# Mutating a minibinder against a cupin barrel protein

The target was the Cupin 2 conserved barrel domain protein from Paraburkholderia atlantica.

Target sequence: MSNLTHDARATVIKVRPEREMATMQRLPYFVGISARTAGTTSLSMYMVVVPPGGHAEPHYHADYETAIYMLEGRIETRYGPGLRESVITGPGDFLFIPPGVPHQPFNLDANAAARAIVARNQANEHERVVPYDPSVDA

Starting binder sequence: GEESEEELDEAAEEAMEQVADYGDDEYVRDLISQLKRAMKAKNTRFVMKVIYYLYNYMRYEDEERRR

The two are predicted to dock like this:
């Protein structure tokens, strides 16, 4: 069990990620807050980098909500059945993705990375991604 | 071809059999649902992808259970 199972002396914890986390989505992730790093029970928060011209694979999350705050760059998120819907976010924008909604983010800038903060109501830092085949909803 | 599909179906069945030892997990149920759908559709690339996710799940669970 984590150190946060101690009695009522829980404390404020600062985390500075030093290393990229390997993820199933194959994008650079830098874990900030999780059960491992901070003893959380209900949430995680990390930074994701989408390299120039990069993208994640189509996917959804069965059981948790995803909130995103854009720090830098512009991302097109294709979403919904067949990934037919789209929204573009840039610095200062918030994006909410409900559980079960398929999506795929694209960095449309061939010359610059995009960076975003991602928060989820799941404490485990290892993202539990369900791969999605958009052709089945064409 | 057809031999490739049979080998992949066998690999998928093996992965589903192994993951059953990890208990009941909604994420796993969703992965298995996607796997079976892809097998029925003969989408061999997607079958391989879901098998990879199943083995990654099992590997992460093994690591978590040691902490």
């Amino acid at each position: 069990m984590s150190n946060l199972t101690h009695d009522a002396r829980a404390t404020v914890i600062k985390v500075r990620p030093e290393r990229e986390m390997a993820t199933m989505q194959r994008l650079p992730y830098f874990v900030g807050i999780s059960a491992r790093t901070a003893g959380t029970t209900s949430l995680s928060m990390y930074m994701v980098v989408v390299p120039p011209g990069g993208h994640a694979e189509p996917h959804y999350h069965a059981d948790y909500e995803t909130a995103i705050y854009m720090l830098e760059g512009r991302i097109e998120t294709r979403y919904g059945p067949g990934l037919r819907e789209s929204v573009i976010t840039g610095p200062g924008d918030f994006l909410f993705i409900p559980p079960g909604v398929p999506h795929q983010p694209f960095n449309l800038d061939a010359n610059a990375a995009a960076r975003a903060i991602v928060a989820r109501n799941q404490a485990n830092e290892h993202e539990r991604v369900v791969p999605y085949d958009p052709s089945v909803d064409a | 071809g057809e031999e490739s599909e049979e080998e992949l179906d066998e690999a998928a069945e093996e992965a589903m059999e192994q993951v059953a030892d990890y208990g009941d997990d909604e994420y796993v149920r969703d992965l298995i649902s996607q796997l079976k759908r892809a097998m029925k559709a003969k989408n061999t690339r997607f079958v391989m992808k879901v098998i990879y996710y199943l083995y990654n799940y099992m590997r992460y669970e093994d690591e978590e259970r040691r902490r």

All structures and outcomes described here were computed rather than measured.

## Trial 1: K49F/Y53K

In binder helix 3, K49 formed a salt bridge with target E57 and lay against P131, while Y53 contacted target M24, V129 and P131. Against the starting design, the first baseline, K49F/Y53K was predicted to make a far poorer binder. The variant could not be placed reliably on the target. Losing the charge pair, the aromatic packing or both may have been responsible.

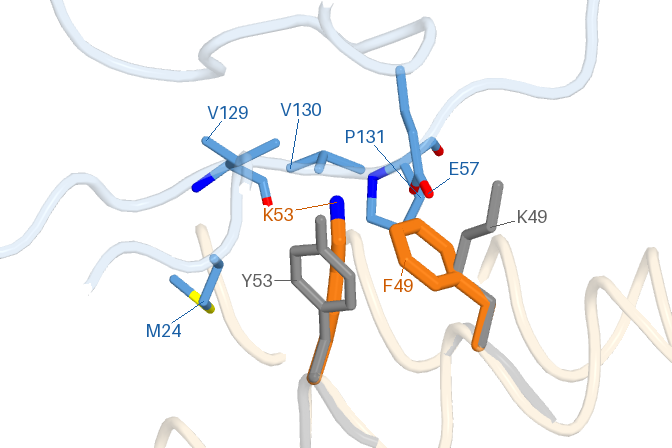
K49F/Y53K overlaid on the earlier pose, with old side chains gray, new ones orange, and target M24, E57, V129, V130 and P131 blue. Each close-up shows one of several predicted models, with close polar atoms joined by dashes; the discussion ignores those that don't recur across predictions.

## Trial 2: Y27T/Y53H

Y27, in binder helix 2, lay along target R128, V129 and V130 and hydrogen-bonded to the V129 backbone. It was mutated together with binder Y53, which also touched V129. Y27T/Y53H pushed predicted binding sharply downward. No dependable arrangement emerged, perhaps because the smaller side chains covered too little of this target loop.

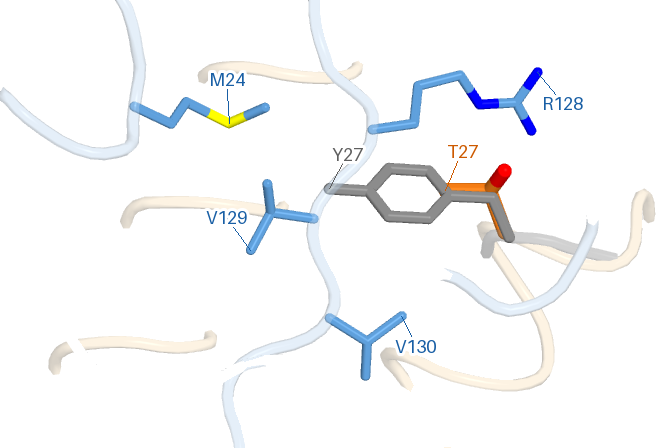
Y27T overlaid on the earlier pose, near target M24, R128, V129 and V130.

## Trial 3: D30P/L31F

Binder D30 and L31, neighbors in helix 2, both rested on target V130. The D30P/L31F variant's modelled binding fell far below the baseline's, and its position was uncertain. Proline may have distorted the helix, since it lacks a backbone amide hydrogen, or phenylalanine may have been too bulky.

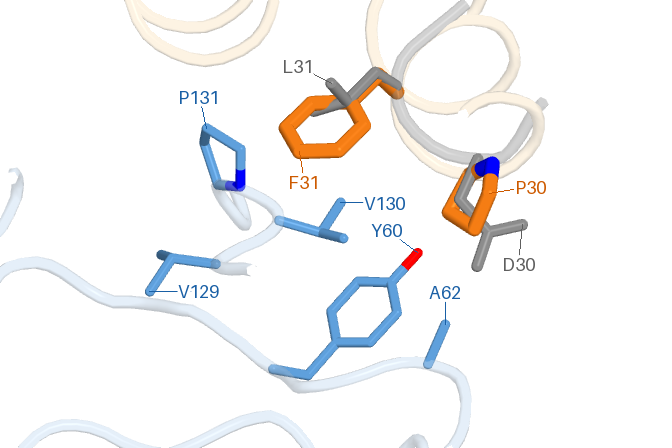
D30P/L31F beside target Y60, A62, V129, V130 and P131.

## Trial 4: Y60W

Binder Y60, in helix 3, leaned on target H126. The Y60W variant roughly kept its predicted affinity and was not adopted. Tryptophan retained the H126 contact and also reached target M24, but the added contact apparently contributed little.

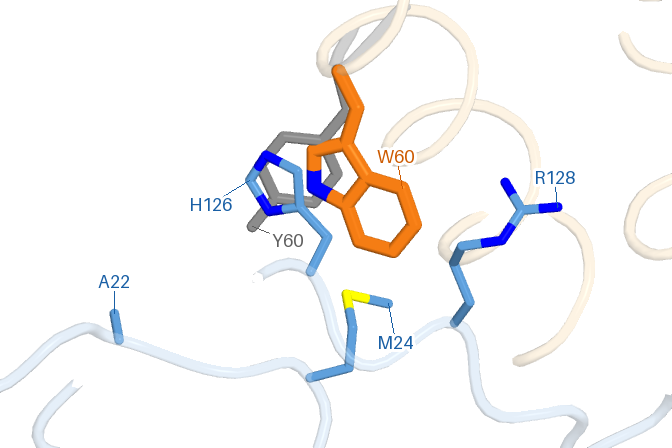
Binder Y60W with target A22, M24, H126 and R128.

## Trial 5: N43Q

From a binder loop, N43 hydrogen-bonded to target D133. Against the baseline, N43Q was predicted to give a poorer binder. Glutamine still bonded to D133, so the contacts did not explain the loss. Its longer, more flexible side chain may have been costlier to hold in place.

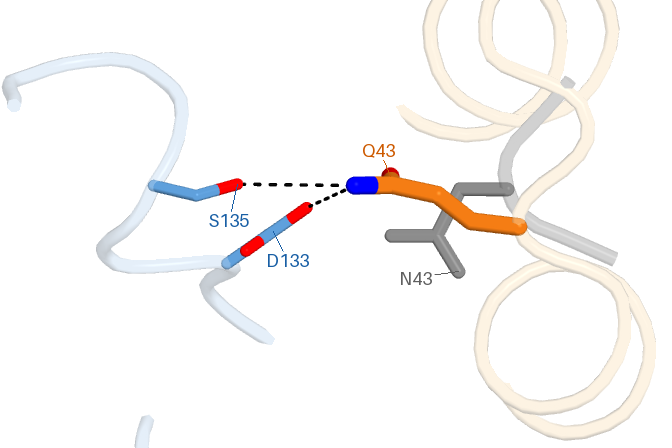
N43Q near target D133 and S135.

## Trial 6: Y27D

This mutation changed only binder Y27, which covered target R128 through V130 and bonded to the V129 backbone. Y27D drove computed binding steeply downward, leaving no trustworthy placement. Aspartate offers neither a broad ring nor a hydroxyl donor, and its charge was probably ill suited to the two valines.

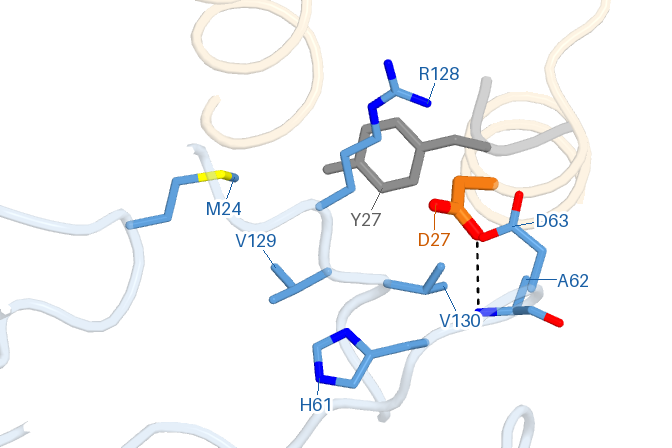
Y27D among target A62, D63, R128, V129 and V130.

## Trial 7: E26R

E26, in binder helix 2, held a negative charge close to another on target D63. The E26R variant outperformed the baseline in predicted binding and replaced it. Arginine only grazed target A62 and D63, so the gain more likely came from relieving repulsion than from forming a strong new contact.

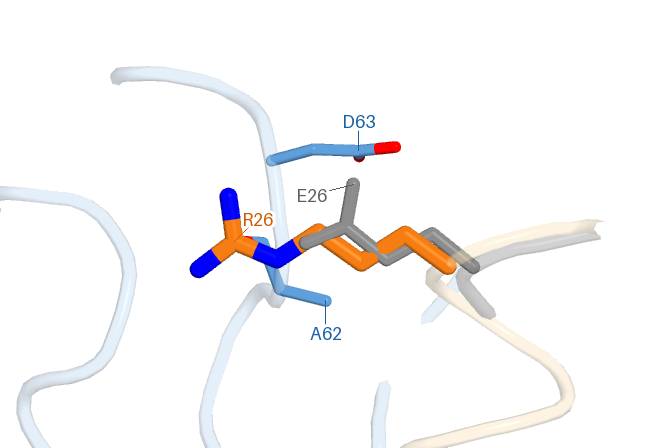
E26R next to target A62 and D63.

## Trial 8: R37F/K49R

Binder R37, in helix 2, touched target V136, while binder K49 paired with target E57 and contacted P131. The R37F/K49R variant lost predicted affinity. F37 still touched V136, and R49 lay against E57 without the salt bridge or the P131 contact. Those losses were a plausible cause, since equal charge does not ensure equal geometry, although R37F could also have contributed.

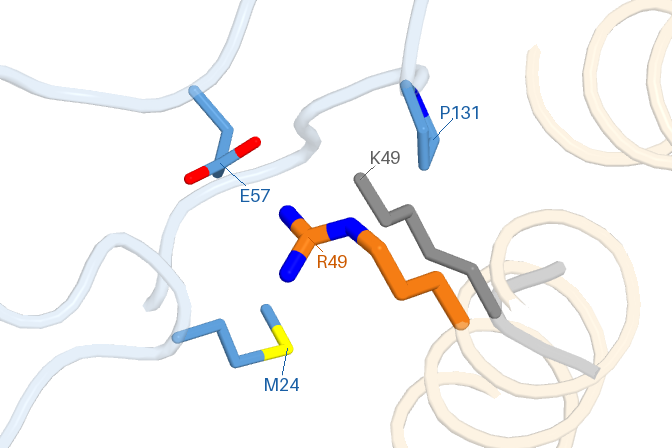
K49R with target M24, E57 and P131.

## Trial 9: Q34E

Q34, in binder helix 2, only brushed target Y60, V130, P131 and Y132. Q34E was predicted to make a better binder and joined E26R in the baseline. Glutamate settled against target Y60 and hydrogen-bonded to it, while binder D30 lost its own bond to that tyrosine. A charged carboxylate at position 34 was probably a better partner for the tyrosine hydroxyl than the neutral amide had been.

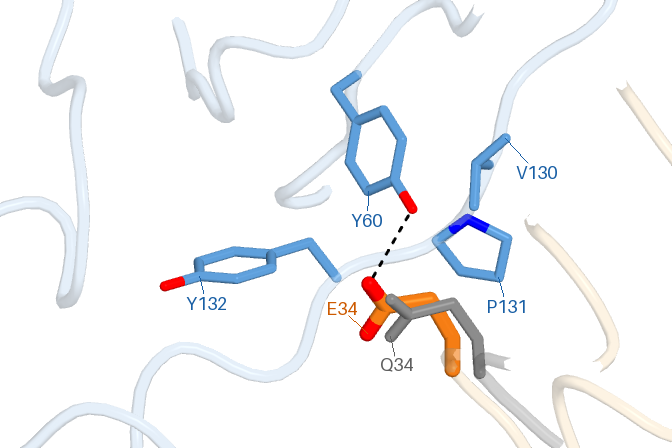
Q34E beside target Y60, V130, P131 and Y132.

## Trial 10: N43D/F46I

Binder N43 bonded to target D133, and F46, in binder helix 3, spanned target P131, Y132 and D133. N43D/F46I sent predicted binding far downward, and the model found no convincing complex. Aspartate may have repelled D133, and isoleucine may have been a poor substitute for a flat ring. The trial did not separate these effects.

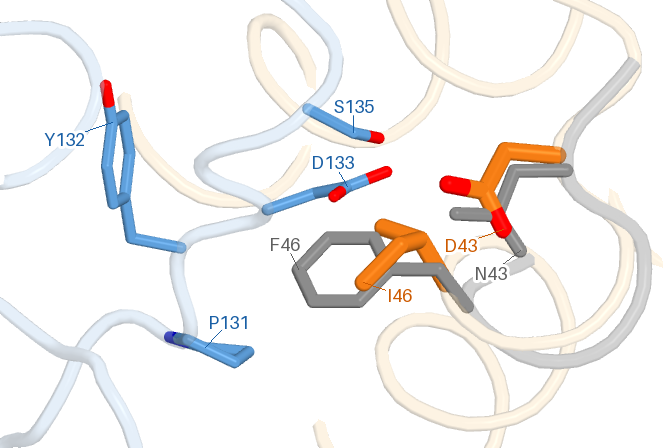
N43D/F46I overlaid on the earlier pose, with target P131, Y132, D133 and S135.

## Trial 11: R26K/Y57E

In the baseline, binder R26 now rested on target D63, and Y57, in binder helix 3, made only glancing contact with target R128. The R26K/Y57E variant surpassed the baseline in modelled binding, and both mutations were carried forward.

K26 lay against target A62, which binder D30 no longer touched. The new binder E57 hydrogen-bonded to target H126 and formed a salt bridge with R128. These polar contacts offered a likely explanation, but neither mutation was tested alone.

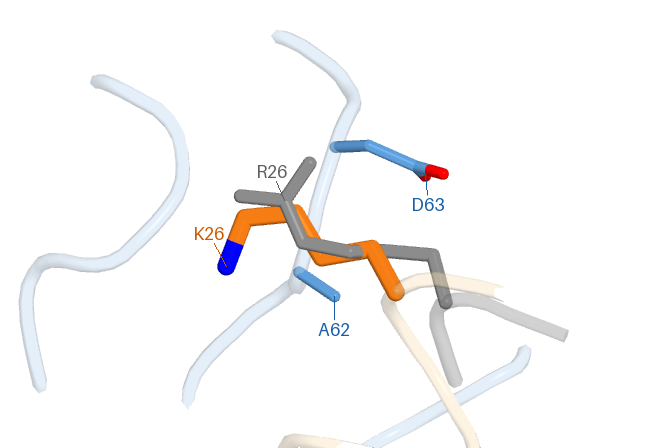
R26K near target A62 and D63.

## Trial 12: Y53R

Binder Y53 covered target V129 and P131. The Y53R variant lost much of its predicted affinity and had no reliable bound arrangement. Valine and proline present a nonpolar surface that probably suited an aromatic ring better than a flexible, charged chain. That reading also fitted the earlier pairs containing lysine or the smaller, more polar histidine here.

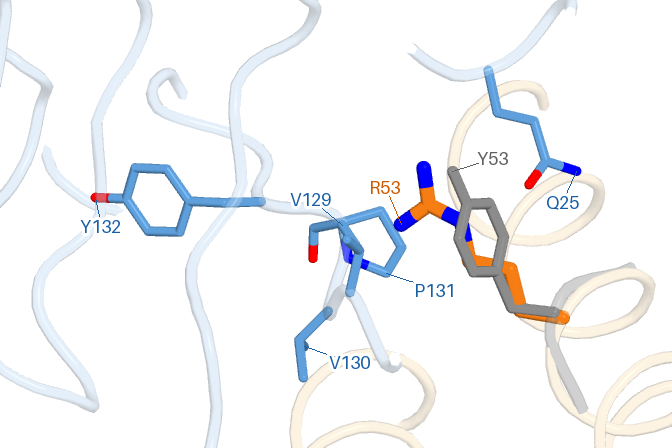
Y53R overlaid on the earlier pose, with target Q25, V129, V130, P131 and Y132.

## Trial 13: E34Q/E57M

Binder E34 bonded to target Y60 and touched V130, while binder E57 engaged target H126 and R128. Against the baseline, E34Q/E57M was predicted to leave a poorer binder. Q34 kept only the V130 contact, M57 found no lasting partner, and binder D30 regained its bond to target Y60. The lost polar contacts of one or both glutamates probably accounted for the decline.

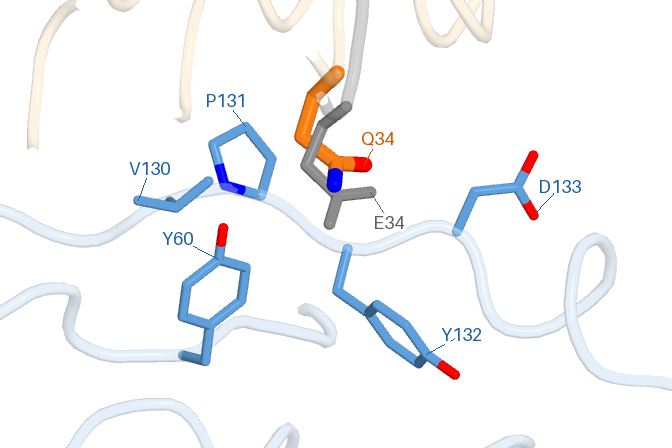
E34Q with target Y60, V130, P131, Y132 and D133.

## Trial 14: Y60W

By this point, binder Y60 hydrogen-bonded to target N124 as well as resting on H126. Y60W left computed binding about where it was, and tyrosine stayed. Tryptophan touched H126 but made no bond to N124, suggesting that either ring served and that the bond was dispensable.

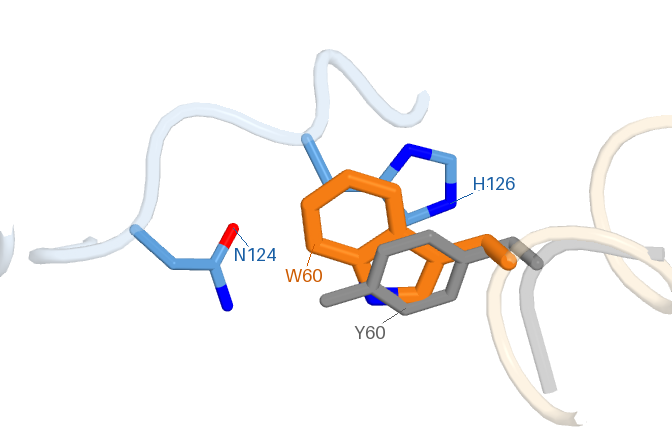
Binder Y60W beside target N124 and H126.

## Trial 15: Y27T

Binder Y27 contacted target A62 and R128 through V130, with its hydrogen bond to the V129 backbone. The Y27T variant underperformed the baseline in predicted binding. Threonine reached only R128. Binder E34 also lost hold of target Y60, and binder R37 lost a salt bridge to target D137. Contacts gained elsewhere, including binder K26 against target D63, apparently could not make up for the missing tyrosine.

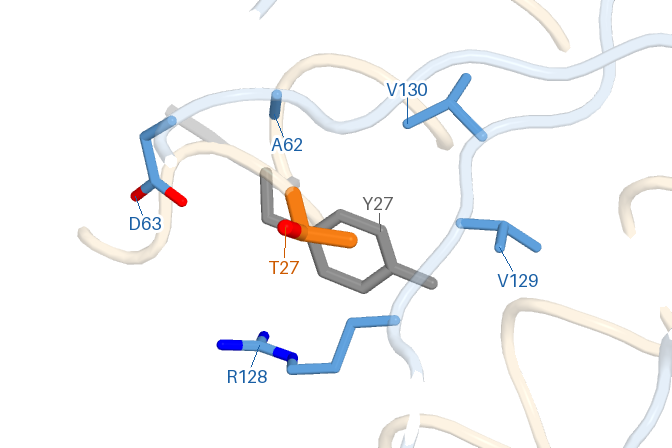
Y27T among target A62, D63, R128, V129 and V130.

## Trial 16: L31F/E57D

Binder L31 sat on target V130, and binder E57 linked target H126 and R128. The L31F/E57D variant suffered a large loss of predicted affinity. F31 added a contact with target P131, while the shorter D57 kept the H126 bond but lost the R128 salt bridge. Insufficient reach at 57 or excess bulk at 31 could have been responsible. Both pairs containing L31F fared badly, but neither isolated it.

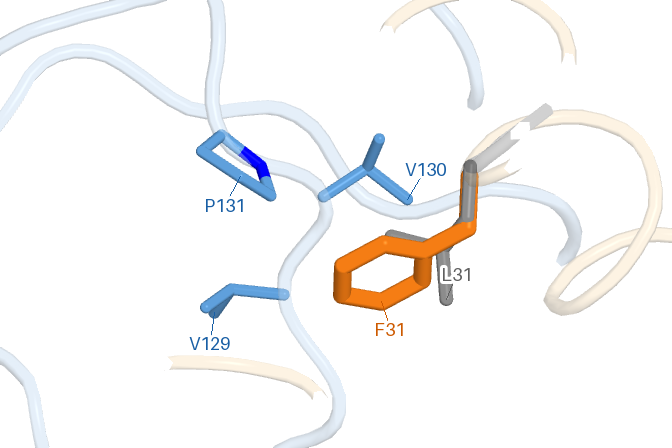
L31F with target V129, V130 and P131.

## Trial 17: M58L

M58, in binder helix 3, had no persistent contact with the target. Against the baseline, M58L was predicted to make a far poorer binder. Leucine had no such contact either, and binder D30 merely gained one with target A62, so the contacts did not explain the result. Altered packing within the binder was one possibility.

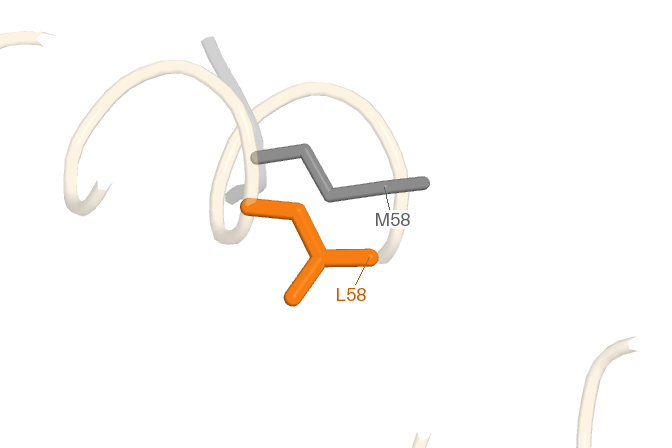
M58L, with no target residue close enough to be drawn.

## Trial 18: E34Q

This time binder E34, which bonded to target Y60 and touched V130, was mutated alone. E34Q pushed predicted binding downward. Glutamine only skimmed target Y60 and V130 through D133, while binder D30 took over the bond to target Y60 and binder L31 reached P131. This reversal of trial 9 supported the inference that the carboxylate mattered.

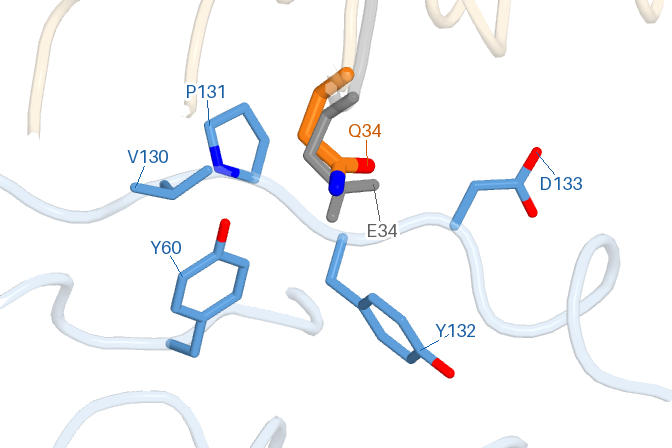
E34Q near target Y60, V130, P131, Y132 and D133.

## Trial 19: A20K

A20, in binder helix 1, made no sustained contact with the target. The A20K variant's modelled binding paralleled the baseline's, and the mutation was not kept. Lysine also found no partner, probably because the position lay away from the interface.

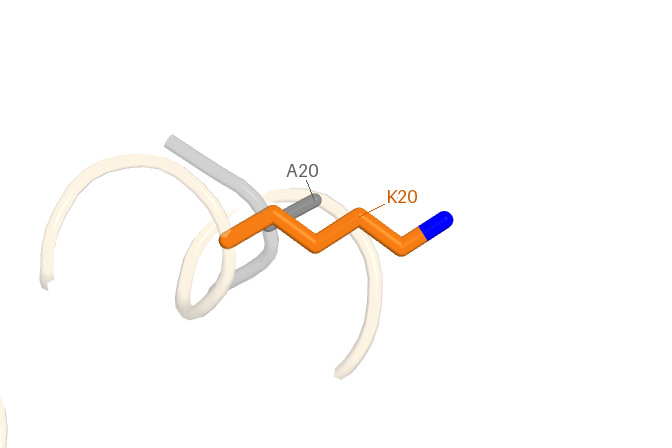
A20K, with no target residue near enough to show.

## The final design: E26K/Q34E/Y57E

The best design was the baseline reached in trial 11, which was predicted to bind far better than the start and had a confidently modelled interface.

Final binder sequence: GEESEEELDEAAEEAMEQVADYGDDKYVRDLISELKRAMKAKNTRFVMKVIYYLYNEMRYEDEERRR

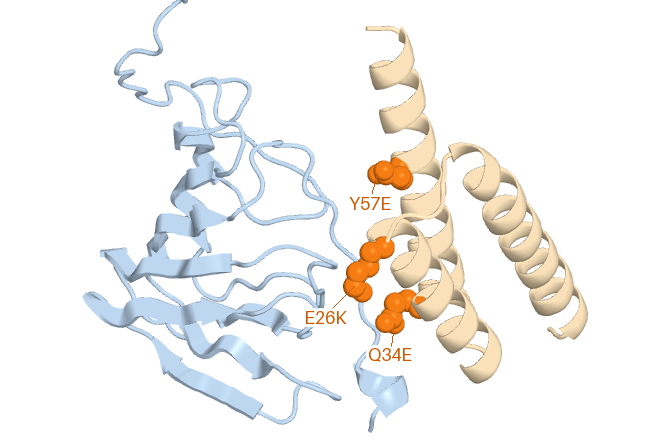
The final complex, with the target pale blue, the binder pale orange and side chains that differ from the start as orange spheres.

## What this target wanted from a binder

The predictions favored aromatic packing along the target loop from R128 to D133. Single mutations made the clearest case for tyrosine at binder positions 27 and 53. Binder L31 and F46 lay along the same loop, although they were changed only in pairs.

Around this core, the predictions favored polar side chains of matching charge and length: glutamate at binder position 34 for target Y60, asparagine at 43 for target D133, and lysine or arginine at 26 near target D63. Paired mutations gave less direct support for glutamate at 57, facing target H126 and R128, and lysine at 49, facing target E57. Binder D25 and R37 added salt bridges to target R128 and D137, respectively, and binder position 60 accepted tyrosine or tryptophan.

The predictions argued against an acid at binder position 26, small or charged replacements for the core tyrosines, and glutamine at 34 or 43. They also favored keeping binder M58, even though it had no stable contact with the target.